# Fitting a nanobody to a DUF2622 domain-containing protein

How can a binder cover a greasy patch that has charged side chains all around it? Burying nonpolar surface is favorable, but stripping water from a charge is costly unless a partner takes its place. A helix and its adjoining loop pose this problem on the target, a DUF2622 domain-containing protein from Pseudomonadota.

Target sequence: MASFTVRIVLKDGDWDDYEKLYARMEMKGFSKEIEGSSGQVYELPDAEYIFDGAATREDVFEKAKAAAGGVGPKYSILVTESKGRTWCGLEKA

Starting nanobody: QLQLVESGGGLVQAGGSMRLSCAASGSISGYVMGWHRQAPGKQRELVAAIFLSVTDYDDSVKGRFTISRDNTKNTVYLQMNSLKVEDTAVYYCARKDPGRIEYDYWGQGTQVTVSS

Modelled complex:
Amino acid sequence: MASFTVRIVLKDGDWDDYEKLYARMEMKGFSKEIEGSSGQVYELPDAEYIFDGAATREDVFEKAKAAAGGVGPKYSILVTESKGRTWCGLEKA
Amino acid sequence: QLQLVESGGGLVQAGGSMRLSCAASGSISGYVMGWHRQAPGKQRELVAAIFLSVTDYDDSVKGRFTISRDNTKNTVYLQMNSLKVEDTAVYYCARKDPGRIEYDYWGQGTQVTVSS
């Protein structure tokens, strides 16, 4: 099991485009939520998602690309395999 | 416990149309709803999904199938047009919570048979 952080930016995307991206990412198994050690769930920063599963970084990239490619705008994607995450200031979900 | 019940399947000639329905015993709005199918000897595959009014389709059914939902009736639909023999399968309705990888709730399935 591996964990990945994915950032997707839509060039000239509006809020409707990002809502569509979110829905498509969810349909591909990505989440915009993260659970802290206390069990509290938080929303990731805008344009950020996580994927947890038995997958390679390349597999995760292809899934994210498929999700973003169906939205319309040009996009950029960064996939990072994560050993852990630390945060502050995230909204509780 | 959430229950999903598919209906509308049956026998149809190639080129024909059929509409499947999935009645849920609870809310579907805010969840990912999907239609999957399993042909004999094959793995179950996602055919269409809907979430927050956004839809997605397997390439093999794009332009022919349309997923929709009625949140007030807790019902999901799959309109299938221009049916082909290769569309023959058991069709399953499923629900996934946002943030989860897998669909958590599944119906019993409805058989769709397309004859030439």
């Amino acid at each position: 099991m591996a964990s990945f952080t994915v950032r997707i930016v839509l060039k000239d995307g509006d809020w409707d485009d990002y809502e569509k991206l979110y829905a498509r990412m969810e349909m591909k198994g990505f989440s915009k939520e993260i659970e802290g050690s206390s069990g509290q769930v938080y929303e990731l920063p805008d344009a950020e998602y996580i994927f947890d599963g038995a997958a390679t970084r390349e597999d995760v990239f292809e899934k994210a690309k498929a999700a973003a490619g169906g939205v319309g705008p040009k996009y950029s994607i960064l996939v990072t395999e994560s050993k852990g995450r630390t945060w502050c200031g995230l909204e509780k979900a | 416990q959430l229950q999903l019940v598919e209906s509308g399947g049956g026998l149809v000639q190639a080129g024909g149309s059929m509409r499947l329905s999935c009645a849920a015993s609870g809310s579907i709005s805010g969840y990912v709803m999907g239609w999957h199918r399993q042909a004999p000897g094959k793995q179950r595959e996602l055919v269409a999904a809907i979430f927050l009014s956004v839809t997605d389709y397997d390439d093999s059914v794009k332009g022919r199938f349309t997923i929709s939902r009625d949140n007030t009736k807790n019902t999901v639909y799959l309109q299938m047009n221009s049916l082909k023999v290769e569309d023959t399968a058991v069709y399953y309705c499923a629900r996934k919570d946002p943030g989860r990888i897998e669909y958590d709730y599944w119906g019993q399935g409805t058989q769709v048979t397309v004859s030439s």

Every structure and outcome here is a prediction, and none rests on a binding measurement. Numbering is sequential along each chain and follows no antibody scheme.

At the start, the binder's CDR2 lays Ala49, Phe51, Leu52 and Val54 against the helix face bearing target Tyr22, Ala23 and Met27. Binder Asp56 pairs with target Arg24 and Lys28, while Lys96 and Gly99 of CDR3 hold target Glu26. Each design mutates the best binder so far, called the parent, and is compared with it.

## Arginine at 51

Problem: What does arginine in place of Phe51, in CDR2, do?

Solution: The design is less likely to bind, by the model, so the parent stays. The phenylalanine ring rests against target Tyr22, Ala23, Glu26 and Met27, and with arginine no reliable pose emerges. A charged group probably suits this largely nonpolar spot poorly.

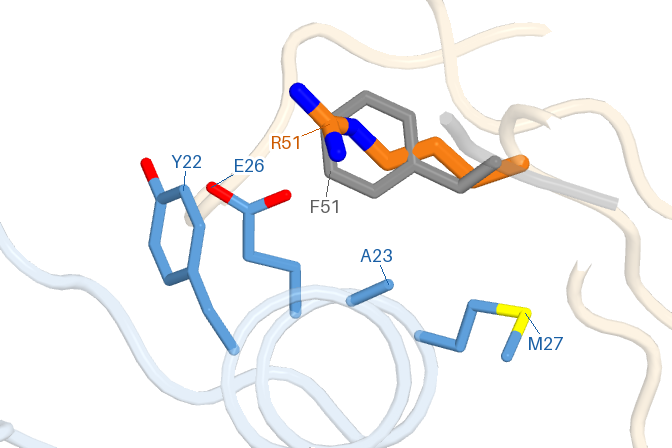
Arginine (orange) in place of Phe51 (gray), with target Tyr22, Ala23, Glu26 and Met27 (blue). These views use one predicted model apiece and draw its polar contacts as dashes; only those that persist from model to model count as bonds in the text.

## Phenylalanine at 52, leucine at 99

Problem: How does phenylalanine in place of Leu52 fare with leucine in place of Gly99?

Solution: The predicted effect is strongly negative, and both are dropped. In the parent, Leu52 touches target Tyr22 and the Gly99 backbone hydrogen-bonds to target Glu26. The variant cannot be placed with confidence. Either larger side chain might crowd the interface.

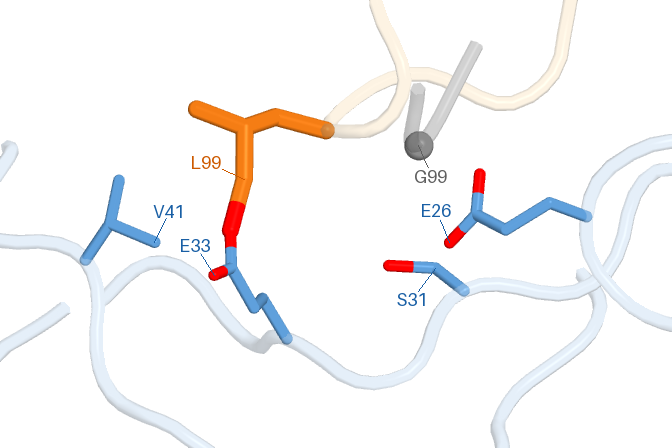
Leucine in place of Gly99, with target Glu26, Ser31, Glu33 and Val41.

## Tryptophan at 56, histidine at 96

Problem: What follows from tryptophan in place of Asp56 and histidine in place of Lys96?

Solution: By the model, binding becomes far less likely, and the parent stands. The original residues form salt bridges with target Arg24, Lys28 and Glu26. No dependable pose remains, plausibly because tryptophan and a mostly neutral histidine cannot replace those charges.

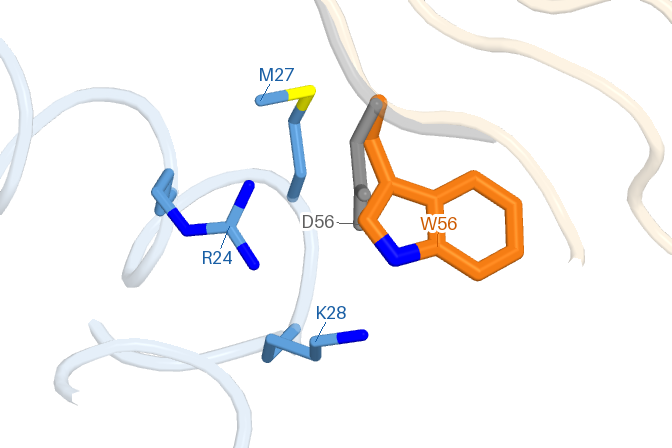
Tryptophan in place of Asp56, laid onto the parent's pose, with target Arg24, Met27 and Lys28.

## Phenylalanine at 54, arginine at 98

Problem: What comes of phenylalanine in place of Val54 and arginine in place of Pro98?

Solution: The predicted effect is roughly neutral, and neither is kept. The ring trades target Met27 for Glu19, while binder Val32 gains contact with Met27. In CDR3, proline only grazes the helix, whereas arginine pairs with target Glu33. That salt bridge may be worth little, or the mutations may offset each other.

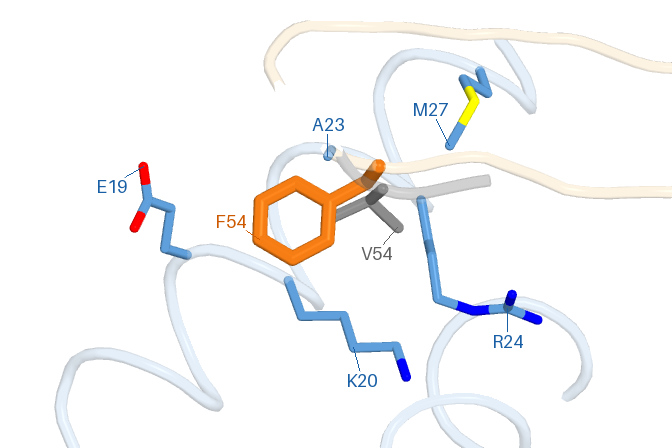
Phenylalanine in place of Val54, with target Glu19, Lys20, Ala23 and Met27.

## Serine at 101

Problem: Does serine in place of Ile101, in CDR3, help or hurt?

Solution: This design is more likely to bind, by the model, and becomes the parent. Isoleucine hardly reaches target Gly29 and Asp52. Serine sits against target Phe51 and hydrogen-bonds to the Asp52 backbone, while binder Val32 settles on target Glu26 and Met27. A small polar residue seems to fit closer to the target's strand.

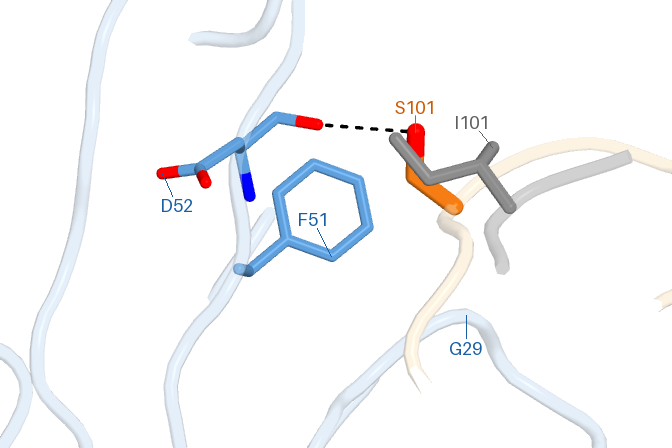
Serine in place of Ile101, with target Gly29, Phe51 and Asp52.

## Asparagine at 99

Problem: What happens with asparagine in place of Gly99?

Solution: The predicted effect is negative, so glycine stays. Asparagine keeps the backbone bond to target Glu26 and adds hydrogen bonds to target Ser31, Glu33 and the Lys32 backbone. These gains do not explain the result; loop strain or the cost of shedding water might.

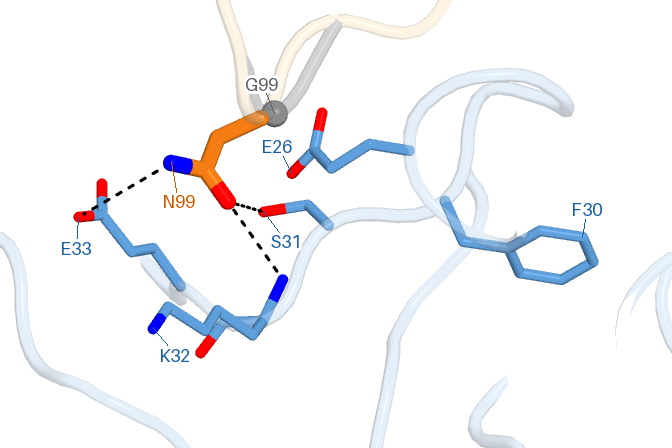
Asparagine in place of Gly99, with target Glu26, Ser31, Lys32 and Glu33.

## Glycine at 53, tyrosine at 54

Problem: How does the design fare with glycine in place of Ser53 and tyrosine in place of Val54?

Solution: The pair has a positive predicted effect and is carried forward. Tyrosine lies against target Lys20 and Ala23 but gives up Met27, and binder Leu52 now reaches Ala23 too. Position 53 makes no lasting contact either way. The ring may cover the helix better, or glycine may relax the loop; their shares cannot be separated.

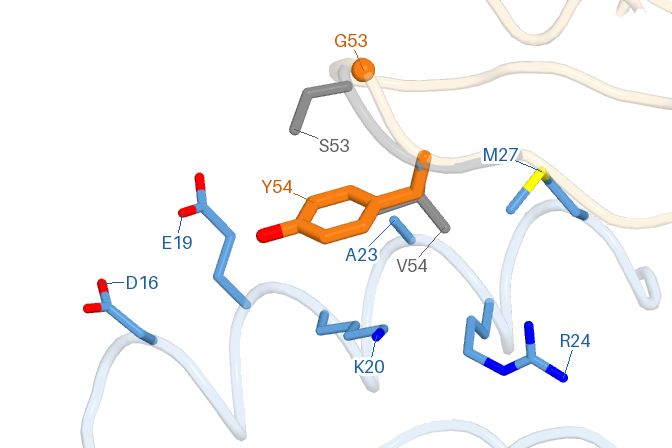
Tyrosine in place of Val54 and glycine in place of Ser53, with target Lys20, Ala23 and Met27.

## Glutamine at 96, serine at 100

Problem: What results from glutamine in place of Lys96 and serine in place of Arg100?

Solution: The model finds binding far less likely, and both are discarded. Glutamine still bonds to the backbone of target Glu26 but loses the salt bridge, the likeliest cause, as position 100 only brushes target Gly29 either way. Binder Gly99 also releases Glu26 and Leu52 leaves target Ala23, although Ser101 recovers strand contacts absent from this parent.

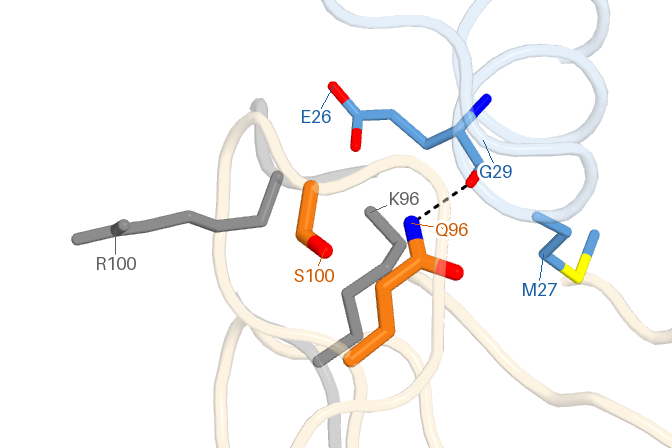
Glutamine in place of Lys96 and serine in place of Arg100, with target Glu26, Met27 and Gly29.

## Arginine at 99

Problem: What is the effect of arginine in place of Gly99?

Solution: Binding is less likely, by the model, and the parent remains. Arginine forms a salt bridge with target Glu33, but the backbone bonds that glycine makes to target Glu26 and Ser31 in this parent disappear. They appear to outweigh both the new pair and the contacts gained by binder Lys96 and Pro98.

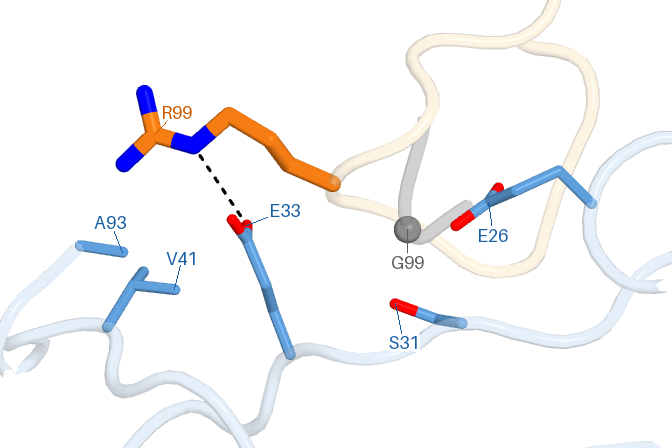
Arginine in place of Gly99, with target Glu26, Ser31 and Glu33.

## Serine at 56, isoleucine at 98

Problem: What do serine in place of Asp56 and isoleucine in place of Pro98 do together?

Solution: Their predicted effect is strongly negative, and neither is retained. The binder adopts a different pose, with Ser56 on target Trp15 and Ile98 on target Glu19 and Tyr22. Losing the salt bridges to target Arg24 and Lys28 may let it shift, though isoleucine could contribute.

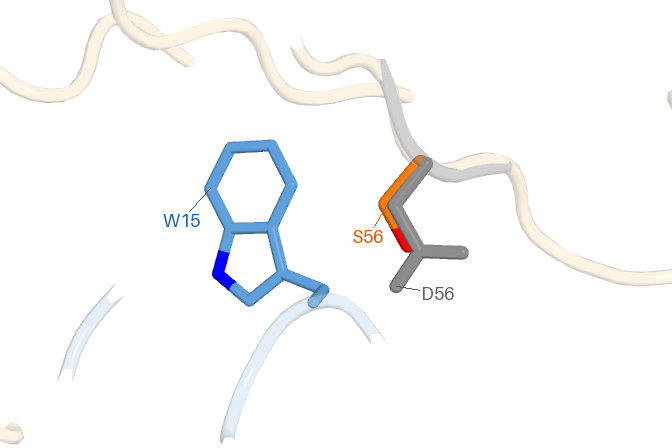
Serine in place of Asp56, with target Trp15 and the parent laid onto the new pose.

## Phenylalanine at 54, arginine at 99

Problem: How does phenylalanine in place of Tyr54 fare with arginine in place of Gly99?

Solution: The design is far less likely to bind, by the model, and is set aside. Phenylalanine keeps the contacts with target Lys20 and Ala23. Arginine reaches target Glu33 and Val41 but loses the backbone bond to Glu26. The drop exceeds that for arginine alone, hinting that the tyrosine hydroxyl matters.

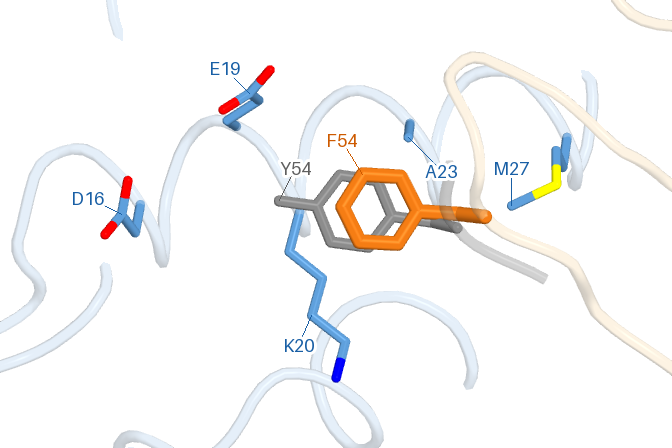
Phenylalanine in place of Tyr54, with target Glu19, Lys20 and Ala23.

## Phenylalanine at 52

Problem: What does phenylalanine in place of Leu52 do by itself?

Solution: The predicted effect is large and negative, so leucine stays. Leucine nestles against target Tyr22 and Ala23, whereas phenylalanine holds no stable contact. Both are hydrophobic, so the rigid ring's shape is the probable obstacle.

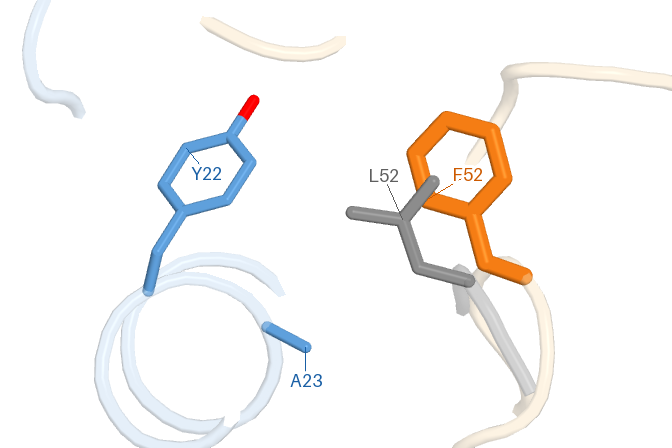
Phenylalanine in place of Leu52, with target Tyr22 and Ala23.

## Arginine at 96

Problem: How does arginine in place of Lys96 compare with the parent?

Solution: It is much less likely to bind, by the model, and lysine is kept. Arginine preserves both the salt bridge and the hydrogen bond to target Glu26, yet binder Asp56 loses its bridge to target Arg24. The broader guanidinium group may nudge the binder out of alignment.

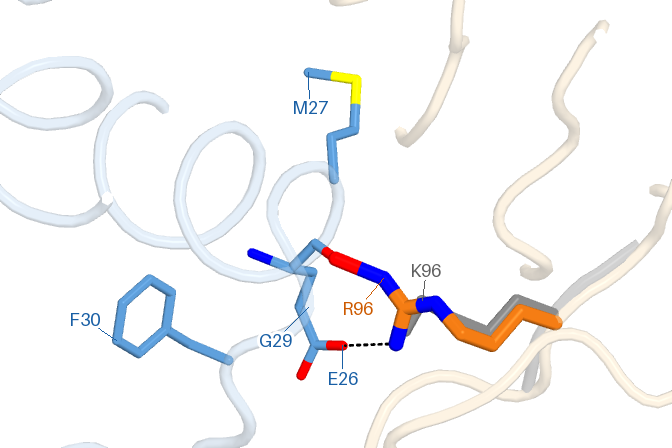
Arginine in place of Lys96, with target Glu26, Met27, Gly29 and Phe30.

## Leucine at 98

Problem: What comes of leucine in place of Pro98?

Solution: The predicted effect is positive, making this the new parent. Proline only skims target Tyr22, Glu26 and Glu33, while leucine packs against Glu26. Binder Ser101 also regains its contacts with target Phe51 and Asp52. Added nonpolar surface and a freer backbone may both help seat CDR3.

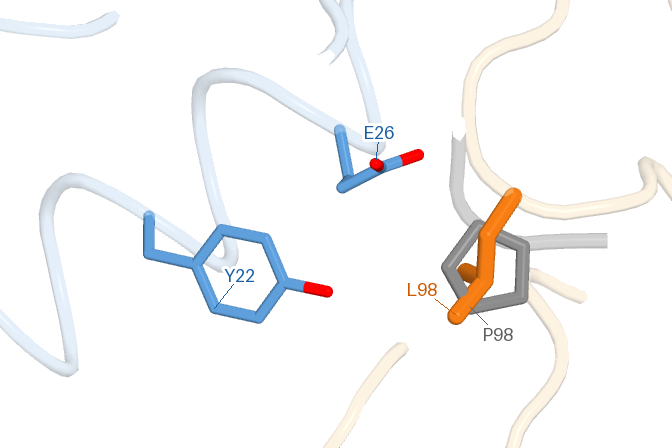
Leucine in place of Pro98, with target Tyr22 and Glu26.

## Threonine at 54

Problem: Does threonine in place of Tyr54 help or hurt?

Solution: The model rates binding less likely, so tyrosine remains. In this parent, tyrosine covers target Lys20 and Ala23 and hydrogen-bonds to Glu19. Threonine touches target Lys20, Arg24 and Met27, but is presumably too short to bring its hydroxyl to Glu19.

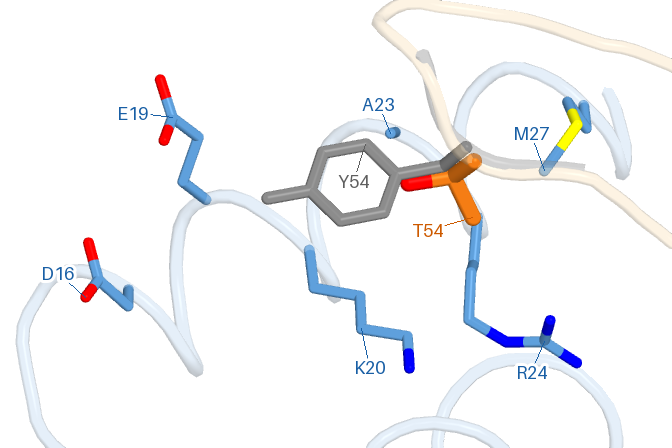
Threonine in place of Tyr54, with target Glu19, Lys20, Ala23, Arg24 and Met27.

## Alanine at 96, arginine at 101

Problem: What follows from alanine in place of Lys96 and arginine in place of Ser101?

Solution: A strongly negative predicted effect leaves the parent unchanged. Alanine loses hold of target Glu26, and binder Tyr54 and Gly99 lose their hydrogen bonds. Arginine spreads over the target's loop and pairs with target Asp52, which apparently cannot make up for those losses.

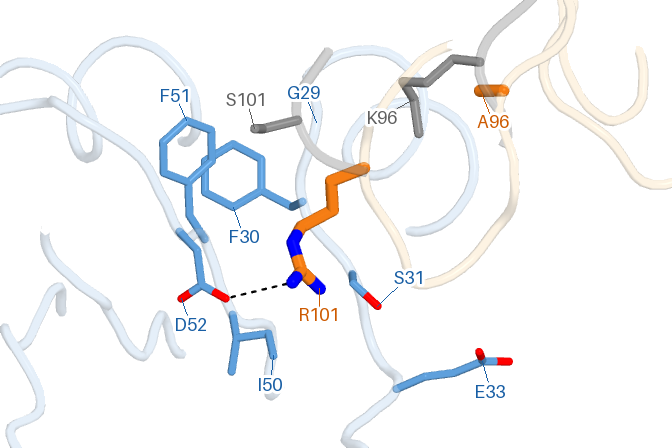
Arginine in place of Ser101 and alanine in place of Lys96, with target Gly29, Phe30, Ser31 and Asp52.

## Arginine at 99, beside Leu98

Problem: With Leu98 now present, what does arginine in place of Gly99 do?

Solution: Its predicted effect is again negative, and glycine stays. Arginine leans on target Glu33 and Val41, but neither it nor binder Lys96 retains the parent's backbone-mediated hydrogen bond with target Glu26. New bonds from binder Leu98 and Ser101 to the target's loop seem a poor exchange.

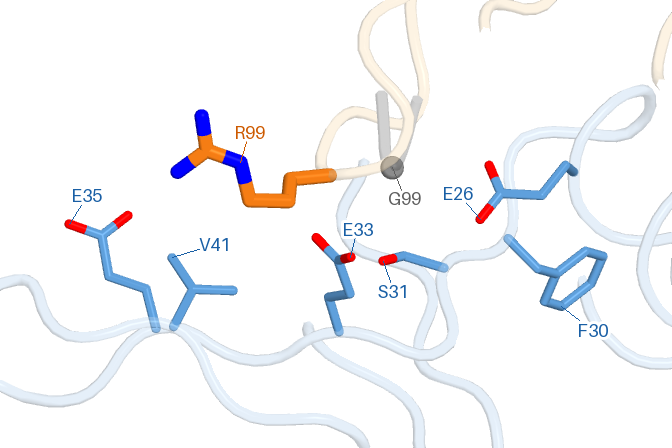
Arginine in place of Gly99, with target Glu26, Glu33 and Val41.

## Glutamine at 96, arginine at 99

Problem: What happens when glutamine in place of Lys96 joins arginine in place of Gly99?

Solution: By the model, this design is far less likely to bind, and it is dropped. Target Glu26 loses its salt bridge, its bond to position 99 and its contact with binder Leu98. Arginine pairs with target Glu35, which suggests that a salt bridge elsewhere cannot replace this cluster.

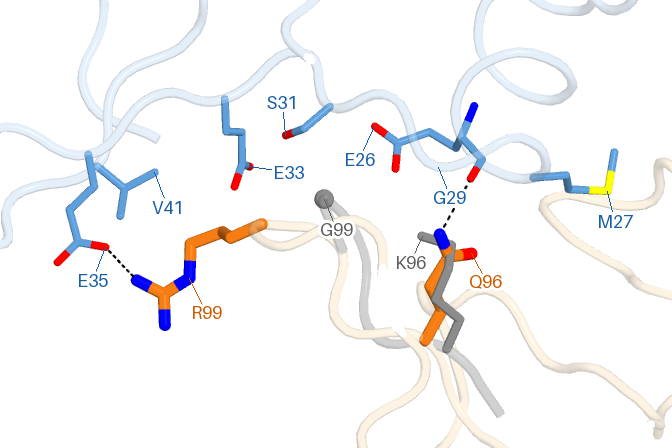
Arginine in place of Gly99 and glutamine in place of Lys96, with target Glu26, Glu35 and Val41.

## Isoleucine at 56

Problem: What is the effect of isoleucine in place of Asp56?

Solution: The predicted effect is strongly negative, so aspartate is retained. Aspartate touches target Met27 and pairs with both Arg24 and Lys28, while the variant yields no trustworthy pose. A hydrocarbon probably leaves those two positive charges without a partner.

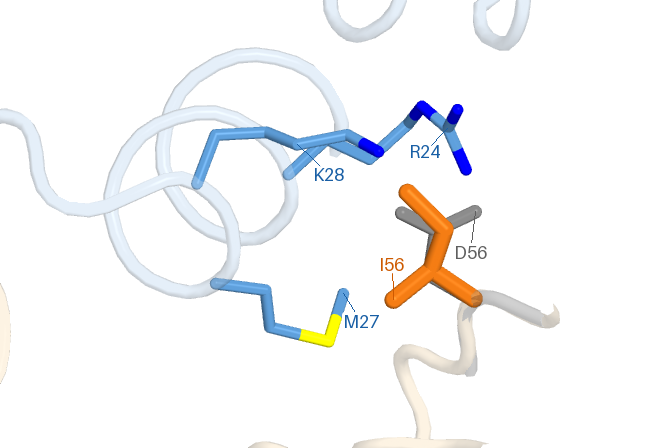
Isoleucine in place of Asp56, laid onto the parent's pose, with target Arg24, Met27 and Lys28.

## What the target asks of a binder

The best design carries glycine in place of Ser53, tyrosine in place of Val54, leucine in place of Pro98 and serine in place of Ile101. By the model, it is far more likely to bind than the start, though its interface is predicted with only moderate confidence.

Final nanobody: QLQLVESGGGLVQAGGSMRLSCAASGSISGYVMGWHRQAPGKQRELVAAIFLGYTDYDDSVKGRFTISRDNTKNTVYLQMNSLKVEDTAVYYCARKDLGRSEYDYWGQGTQVTVSS

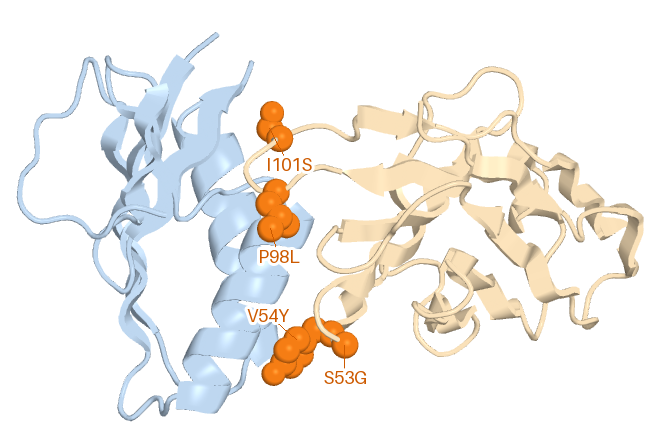
The final complex, with the target pale blue, the binder pale orange and side chains that differ from the start as orange spheres.

The predictions favor a nonpolar center flanked by matched charges. Binder Phe51 and Leu52, supported by Val32 and Ala49, cover target Tyr22, Ala23 and Met27. On one side, aspartate at 56 meets target Arg24 and Lys28. On the other, lysine at 96, leucine at 98 and the backbone of glycine at 99 gather around target Glu26. At the edges, the model prefers tyrosine at 54, reaching target Glu19, and a small serine at 101 against the target's strand.

The predictions argue against arginine at 51, phenylalanine at 52, removing the charge at 56, adding a side chain at 99, and replacing Lys96, even with arginine. Extra contacts near target Glu33 and Glu35 bring no predicted gain in these designs, so the model favors securing the helix first.